# Minibinder variants against an ArsR family transcriptional regulator

The target is an ArsR family transcriptional regulator from the TACK group.

Target sequence: MSNGKVRVKINVKGVEIEIEASPSEIKEAISNVIKSMEELGLSIYEEEKREFYAATCKEAVENLWKEGWFEKPRRLSEVYEELSRRGYNFDRSAISHALASLAKEGILTRIGRERRYQYIQKIPYTVSSK

Starting binder: NPPPDELVLRINLGNPLPKDRKIVLKFIVKVNRSLARFLKRKGSDPKQIRYFRRQARYYKRLL

Folding the sequences together gives this model.
């Protein structure tokens, strides 16, 4: 039952806050948290906002890998369309950075030439127990 | 069937600094109220809405 939900953490003045939500809810839930911080003068730095958004996007792409969706090579546009179909609203830049990050970690492999890159799983996801 | 997707907010206070305690509590109250309103607009499970409202009341009393 935890499949399909996204879990994101943020630290505010020594307090750890974790949000776990469905694809359709996560972006607005995060926005509400950030707005609440800003309204109280607990400004989150722009770099931290970008990191929070980036981590959320990366988790969404990683979930596609866990489902075997990267068994075939996938272009950025295909990842964008699939995440959109699932209710996400990430821009292409965020998705591109997420894909590059997963490739750096050895989860995906980037193939092809600049502007024609595709991503395919380097290792399959395996669930070790029931 | 249980609800398939539930919005979860977990808060771990750790060792809060005394100077920051009040503003952190105000933040927690505000976030829980904001999420309750968001879930109400969506027509989400009333149990979730009640949970966030109870959390807001609890932390409000700590101010």
């Amino acid at each position: 039952m935890s499949n399909g939900k996204v879990r994101v953490k943020i630290n505010v003045k020594g307090v750890e806050i974790e949000i776990e939500a469905s694809p359709s809810e996560i972006k607005e839930a995060i926005s509400n948290v950030i707005k609440s911080m800003e309204e109280l003068g607990l400004s989150i730095y722009e770099e931290e906002k970008r990191e929070f958004y980036a981590a959320t996007c990366k988790e969404a792409v990683e979930n596609l890998w866990k489902e075997g969706w990267f068994e075939k090579p996938r272009r950025l546009s295909e990842v964008y369309e699939e995440l959109s179909r699932r209710g996400y609203n990430f821009d292409r830049s965020a998705i591109s950075h997420a894909l590059a990050s997963l490739a750096k970690e050895g989860i995906l492999t980037r193939i092809g030439r600049e502007r024609r890159y595709q991503y395919i799983q380097k290792i399959p996801y395996t669930v070790s127990s029931k | 069937n249980p609800p398939p997707d539930e919005l979860v907010l977990r808060i771990n206070l750790g060792n809060p600094l005394p100077k920051d305690r009040k503003i952190v509590l105000k933040f927690i109250v505000k976030v829980n109220r904001s999420l309750a309103r968001f879930l109400k607009r969506k027509g989400s499970d009333p149990k979730q809405i009640r949970y966030f409202r109870r959390q807001a009341r609890y932390y409000k009393r700590l101010l």

All structures and binding outcomes here are computed predictions, with no measurements behind them.

## Arginine in place of Glu6, phenylalanine in place of Leu9, threonine in place of Ser34

The starting binder is the first template. Its Glu6 makes a backbone hydrogen bond to target Lys5, Leu9 grazes target Ile17, Glu18 and Ile19, and Ser34 hydrogen-bonds to target Asn32. This variant is predicted to be strongly affinity-reducing. No reliable complex emerges, so the cause stays unclear.

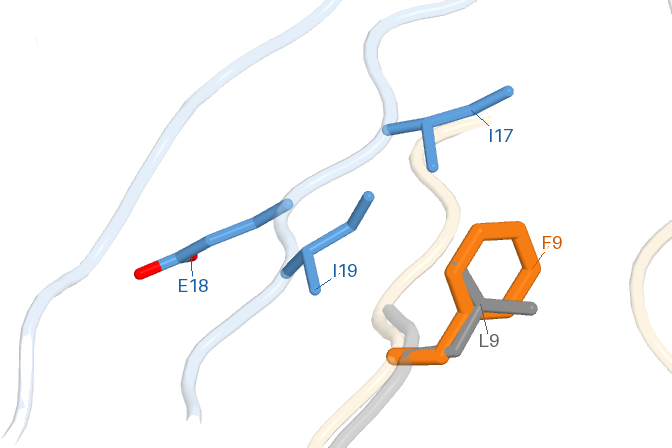
Phenylalanine in place of Leu9 near target Ile17, Glu18 and Ile19, with the old side chain gray, the new one orange and target residues blue. Each close-up shows one of several predicted models, with close polar atoms joined by dashes; a bond that most other predictions lack is treated as absent in the text.

## Tyrosine in place of Arg10, leucine in place of Lys30

Binder Arg10 forms salt bridges with target Glu18 and Glu20, and Lys30 with target Glu39. Per the model, these mutations probably lower affinity. Tyr10 keeps the backbone bond to target Glu18 and hydrogen-bonds to Glu20, while Leu30 rests against target Ser36 and Leu40. Losing both positive charges opposite acidic residues may explain the drop.

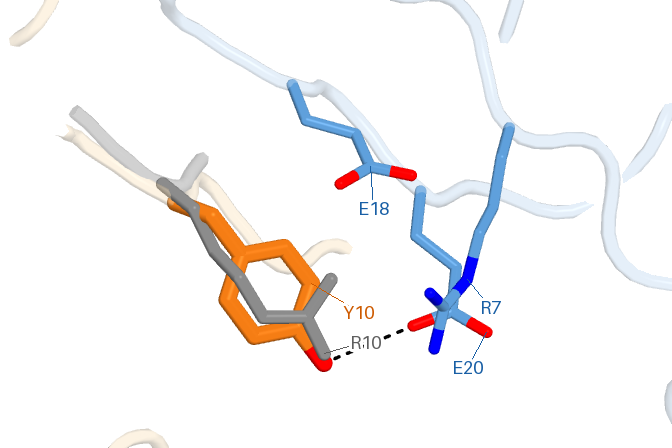
Tyrosine in place of Arg10, with target Arg7, Glu18 and Glu20.

## Phenylalanine in place of Leu9, alanine in place of Lys42

Binder Leu9 only brushes the target, while Lys42 forms a salt bridge with target Glu25. With these mutations, the modeled binder appears to bind less tightly. Phe9 packs against target Ile17, but Ala42 makes no lasting contact. The added packing may not repay the lost charge pair.

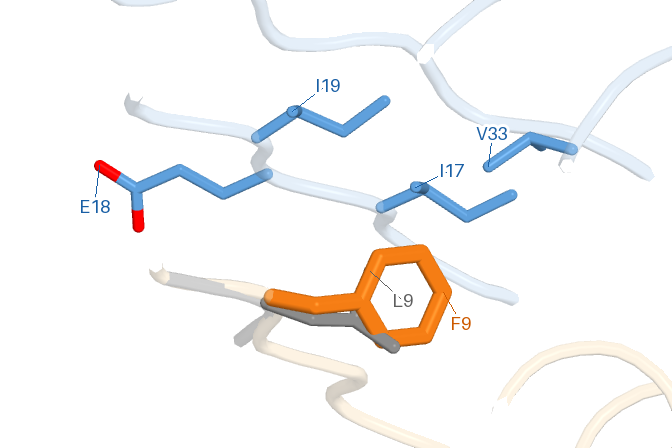
Phenylalanine in place of Leu9, with target Ile17, Glu18, Ile19 and Val33.

## Glycine in place of Lys26, isoleucine in place of Leu39

In the binder's helix, Lys26 lies against target Leu40 and Leu39 grazes target Glu25. If both are replaced, predicted binding is likely to be poorer. Gly26 hardly reaches target Leu40, and Ile39 has no steady partner. Glycine removes packing surface and may also loosen the helix.

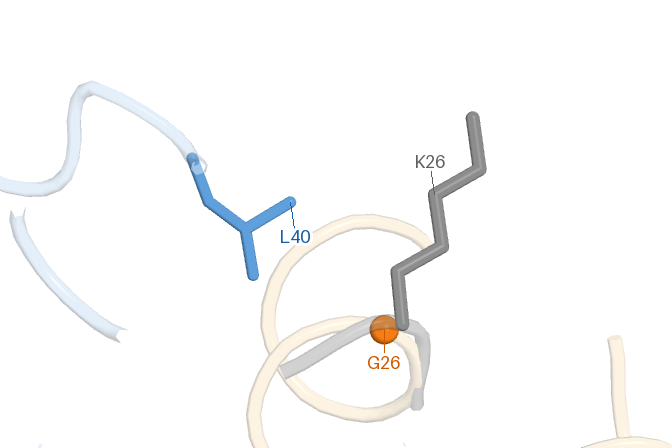
Glycine in place of Lys26, with target Leu40.

## Isoleucine in place of Asp5, glutamine in place of Leu7

Binder Asp5 lightly touches target Lys5 and Ser22, and Leu7 packs against target Ala21. Modeling suggests that the variant loses much of its affinity. It finds no dependable docking position. Polar glutamine may suit the alanine contact poorly, though the two mutations cannot be separated.

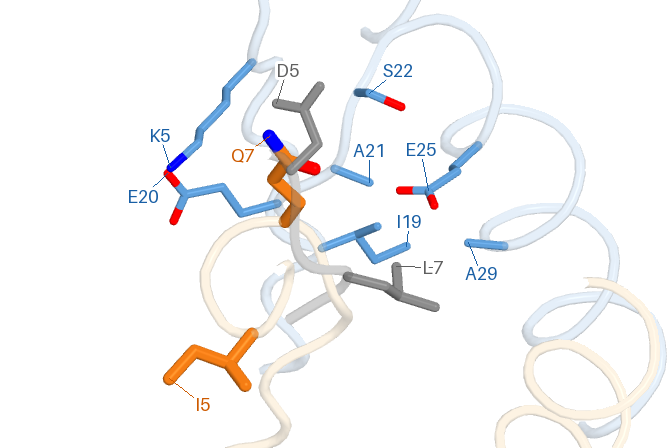
Glutamine in place of Leu7 and isoleucine in place of Asp5, with target Lys5, Ile19 to Ser22, Glu25 and Ala29.

## Valine in place of Phe27, leucine in place of Ser34

Binder Phe27 fills a mostly hydrophobic patch formed by target Val12, Ile17, Val33, Ser36, Met37 and Leu42. Ser34 hydrogen-bonds to target Asn32. The pair is predicted to be a severely affinity-reducing change, and no trustworthy complex forms. Valine may be too short for the patch, or leucine may crowd target Asn32.

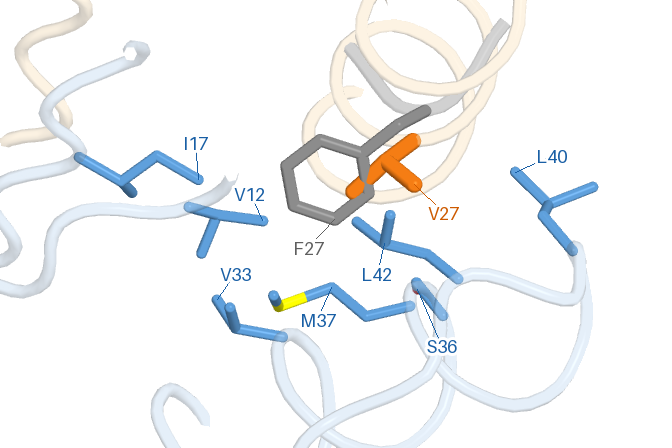
Valine in place of Phe27, with target Val12, Ile17, Val33, Ser36, Met37, Leu40 and Leu42.

## Isoleucine in place of Leu7, lysine in place of Asp20, serine in place of Lys26

Binder Leu7 contacts target Ala21, Asp20 forms a salt bridge with target Lys13, and Lys26 contacts target Leu40. Per the model, this combination probably weakens binding. Ile7 shifts to target Glu25, Ser26 still meets target Leu40, and Lys20 loses contact. Repulsion between Lys20 and target Lys13 is one plausible cause.

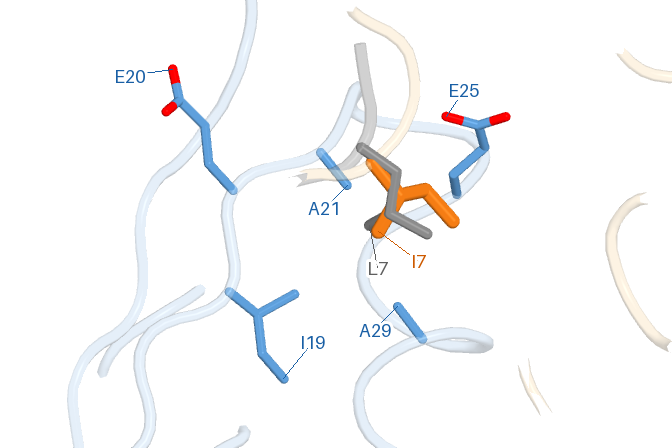
Isoleucine in place of Leu7, with target Ile19, Glu20, Ala21, Glu25 and Ala29.

## Valine in place of Pro16, isoleucine in place of Val31, methionine in place of Phe38

Binder Pro16 has no steady target contact, Val31 packs against target Val33, and Phe38 lies on target Glu25 and Glu28. With these mutations, the binder appears to bind more tightly in the model, and the variant becomes the template.

Val16 now packs against target Gly14 and Val15, and binder Asn15 also reaches that glycine. Ile31 stays on target Val33, and Met38 meets target Glu28 and Ala29. The salt bridge from binder Lys42 moves from target Glu25 to Glu28. The new loop packing may help, but no mutation can be credited alone.

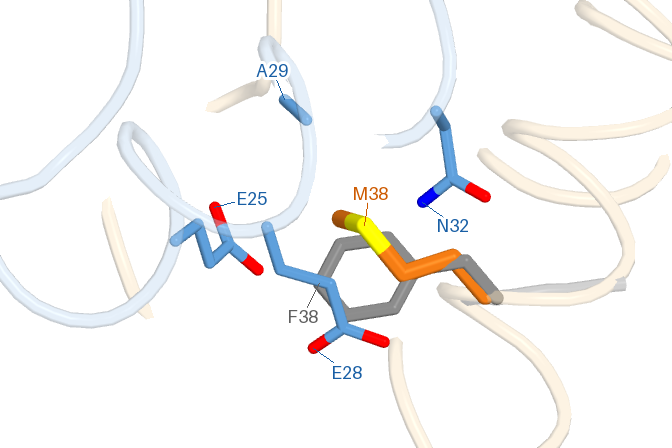
Methionine in place of Phe38, with target Glu25, Glu28, Ala29 and Asn32.

## Arginine in place of Asp5, tyrosine in place of Arg10, leucine in place of Ile28

Binder Asp5 grazes target Glu25 and Ile28 grazes target Val15. Arg10 pairs with target Glu18 and Glu20 but sits near the like-charged target Arg7. With all three replaced, predicted binding is likely to be comparable, and the template stays.

Arg5 takes over the backbone bond to target Lys5, and Leu28 remains marginal. Tyr10 packs against target Glu18 and hydrogen-bonds to Glu20, which may offset the lost salt bridges. The earlier drop with Tyr10 may therefore owe more to Leu30, though the templates differ.

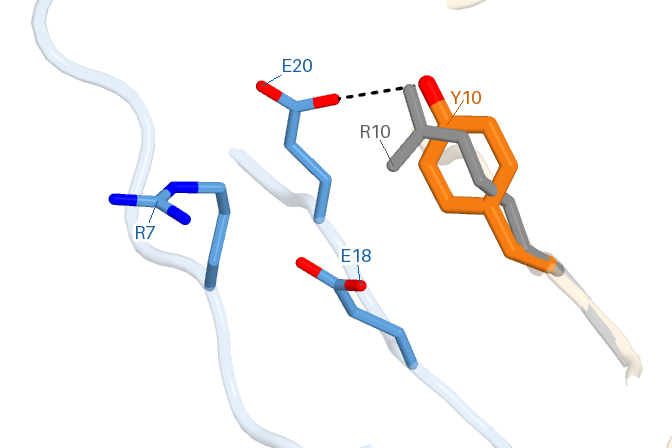
Tyrosine in place of Arg10, with target Arg7, Glu18 and Glu20.

## Methionine in place of Leu13, arginine in place of Lys42

Binder Leu13 packs against target Val15, while Lys42 lies on target Glu25 and pairs with Glu28. Modeling suggests that the variant gains affinity, and it becomes the template. Met13 only brushes target Val15. Arg42 keeps the lysine's contacts and adds a hydrogen bond to the backbone of target Ser24, so its broader charged group seems the likelier contributor.

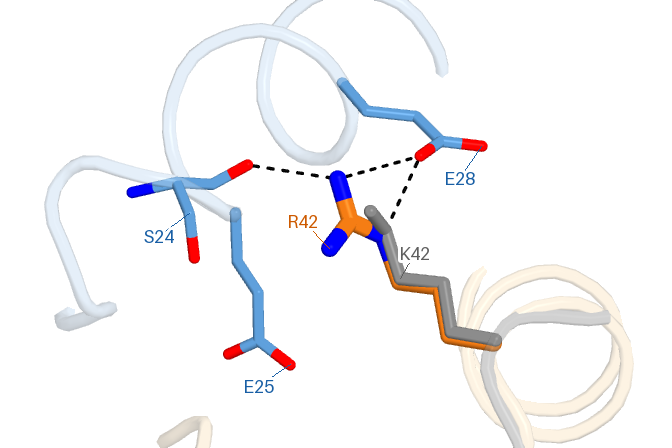
Arginine in place of Lys42, with target Ser24, Glu25 and Glu28.

## Tyrosine in place of Val8, arginine in place of Leu35

Binder Val8 pairs backbone to backbone with target Glu20, and Leu35 packs against target Ala29. This change is computed to be sharply affinity-reducing. Tyr8 keeps the backbone bond, and Arg35 trades target Ala29 for a salt bridge with Glu25. Binder Glu6 and Leu7 lose their contacts, and Arg10 loses its salt bridge to target Glu18. The new charge pair apparently cannot make up for the disturbed packing.

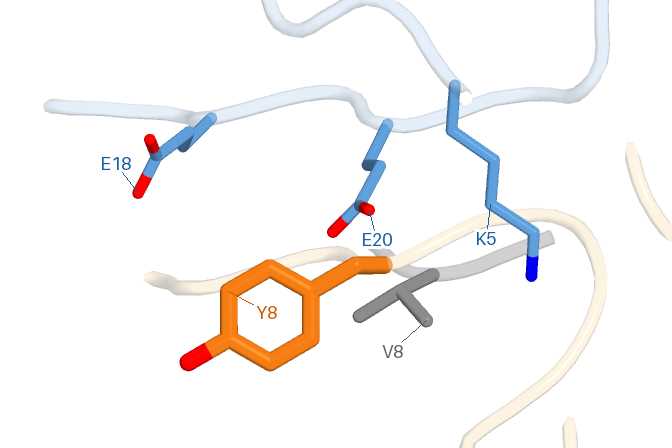
Tyrosine in place of Val8, with target Lys5, Glu18 and Glu20.

## Valine in place of Glu6, lysine in place of Ile11, arginine in place of Phe27

Binder Glu6 bonds through its backbone to target Lys5, Ile11 skims target Val15 and Glu16, and Phe27 occupies the hydrophobic patch. Per the model, these mutations probably cut affinity steeply. No credible complex results. Burying a charge in the patch would be costly, though the other mutations may contribute.

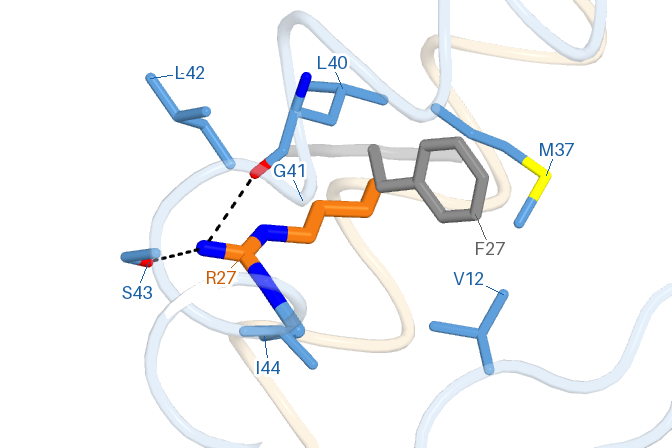
Arginine in place of Phe27, with target Val12, Met37 and Leu40 to Ile44.

## Lysine in place of Arg10, glutamate in place of Met13

Binder Arg10 bridges target Glu18 and Glu20, and Met13 grazes target Val15. With these mutations, the modeled binder appears to hold the target less tightly. Lys10 keeps the backbone bond and packing at target Glu18 but neither salt bridge, and Glu13 makes little contact. Positive charge alone seems insufficient at position 10, perhaps because lysine spans the glutamates less well.

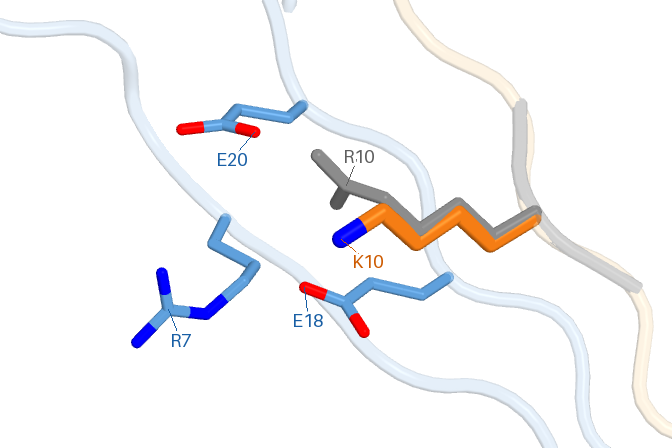
Lysine in place of Arg10, with target Arg7, Glu18 and Glu20.

## Leucine in place of Pro4, aspartate in place of Asn12

Binder Pro4 brushes target Lys5, and Asn12 pairs backbone to backbone with target Glu16. If both are replaced, computed binding is likely to be similar, so the template is unchanged. Leu4 has no lasting contact. Asp12 keeps the backbone bond, which may be why the nearby like charge of target Glu16 is tolerated.

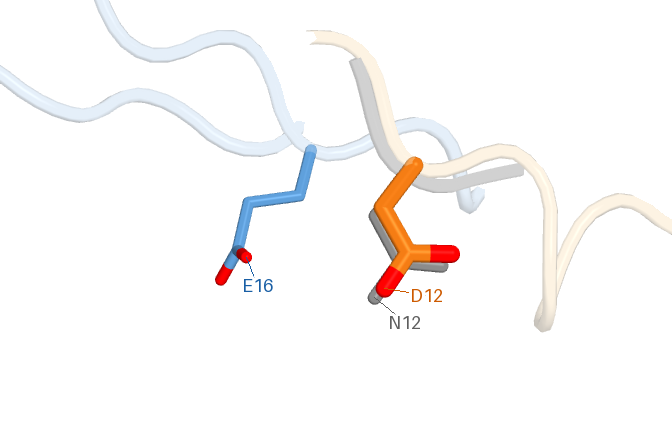
Aspartate in place of Asn12, with target Glu16.

## Glutamate in place of Leu7, lysine in place of Arg10

Binder Leu7 rests on target Ala21, and Arg10 bridges target Glu18 and Glu20. Modeling suggests a large loss of affinity. Glu7 merely grazes target Glu20, Lys10 keeps only its backbone bond, and binder Ser34 leaves target Asn32. The drop exceeds that of the other Lys10 variant, suggesting that a negative charge at position 7 suits this acidic surface poorly.

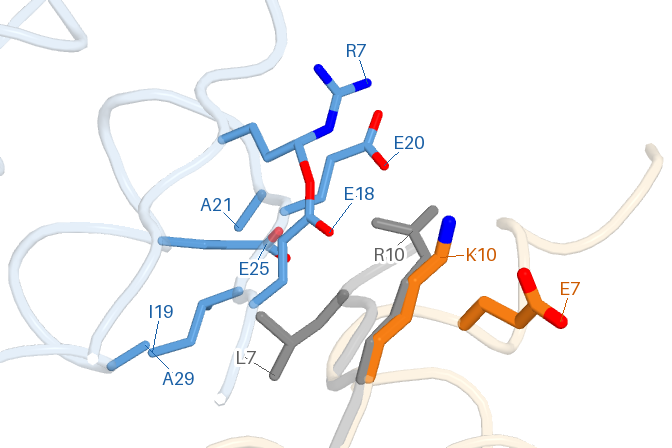
Lysine in place of Arg10 and glutamate in place of Leu7, with target Arg7, Glu18 to Ala21, Glu25 and Ala29.

## Glutamate in place of Asp5, methionine in place of Ile28

Binder Asp5 and Ile28 lightly touch target Glu25 and Val15, respectively. The variant is predicted to be affinity-reducing. Glu5 stays marginal, while Met28 gains packing against target Val15 and Ile17. These contacts do not explain the decline.

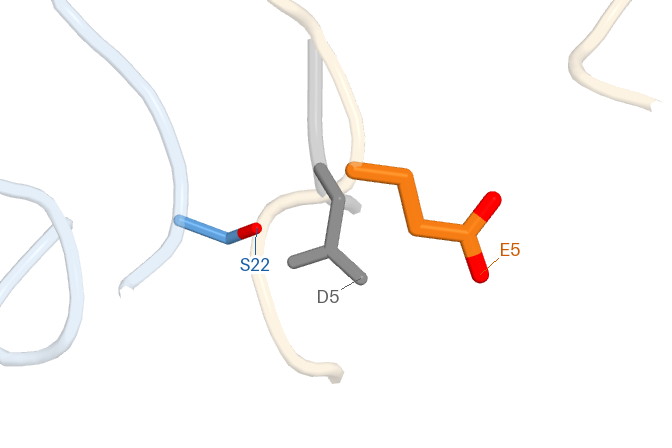
Glutamate in place of Asp5, with target Ser22.

## Leucine in place of Phe27, methionine in place of Leu35

Binder Phe27 spans the hydrophobic patch, including target Leu40, and Leu35 packs against target Ala29. Per the model, these mutations probably boost affinity, and the variant becomes the template.

Leu27 covers less of the patch, keeping target Ser36, Met37 and Leu40, while Met35 reaches target Asn32 as well as Ala29. Binder Leu7 leaves target Ala21, and Ser34 loses its hydrogen bond. The contacts do not readily explain the gain, though the new side chains may let the helices sit together more comfortably.

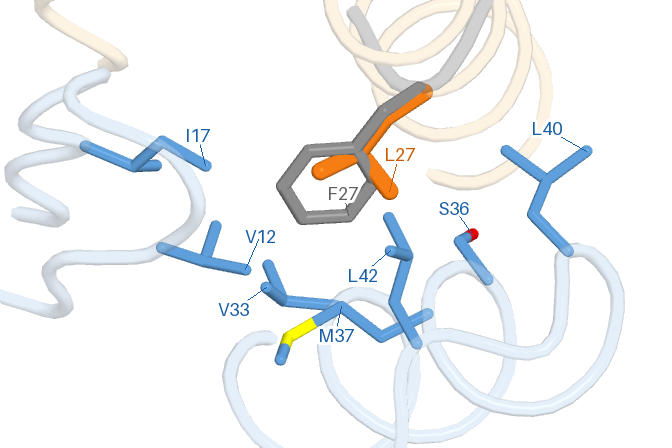
Leucine in place of Phe27, with target Val12, Ile17, Val33, Ser36, Met37, Leu40 and Leu42.

## The final design and what the target favors

This last template is the best overall and is predicted to bind far better than the start, with a confidently modeled interface. It carries forward Met13, Val16, Leu27, Ile31, Met35, Met38 and Arg42.

Final binder: NPPPDELVLRINMGNVLPKDRKIVLKLIVKINRSMARMLKRRGSDPKQIRYFRRQARYYKRLL

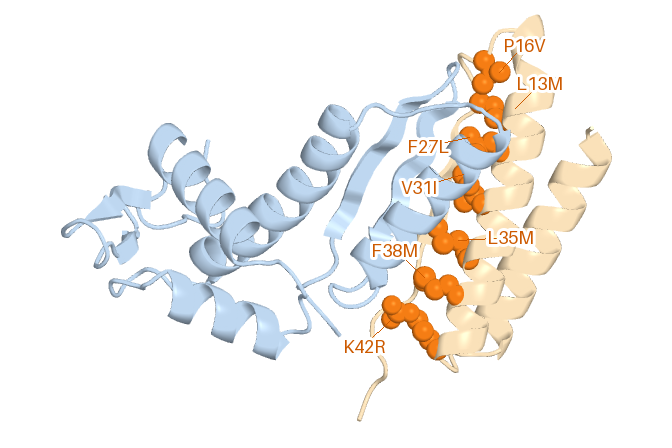
The final complex, with the target pale blue, the binder pale orange and side chains that differ from the start as orange spheres.

The predictions favor a binder strand whose positions 8, 10 and 12 pair with the backbone of target Glu20, Glu18 and Glu16. At position 10, arginine, or possibly tyrosine, fares better than lysine. Valine at binder position 16 adds packing against target Gly14 and Val15.

Along the binder's helix, they favor nonpolar side chains at 23, 27, 31, 35 and 38, facing the target surface from Glu28 to Leu42. Position 27 needs a sizable hydrophobic residue but not an aromatic one. Around this core, they favor binder Asp20 near target Lys13, Lys26 against target Leu40, Lys30 paired with target Glu39, and Arg41 and Arg42 paired with target Glu28.

The predictions argue against arginine at binder position 27 or 35, valine at 27, glycine at 26, polar residues at 7 and loss of the positive charge at 42, and possibly at 30. Every variant combines mutations, so these preferences for single positions remain inferences.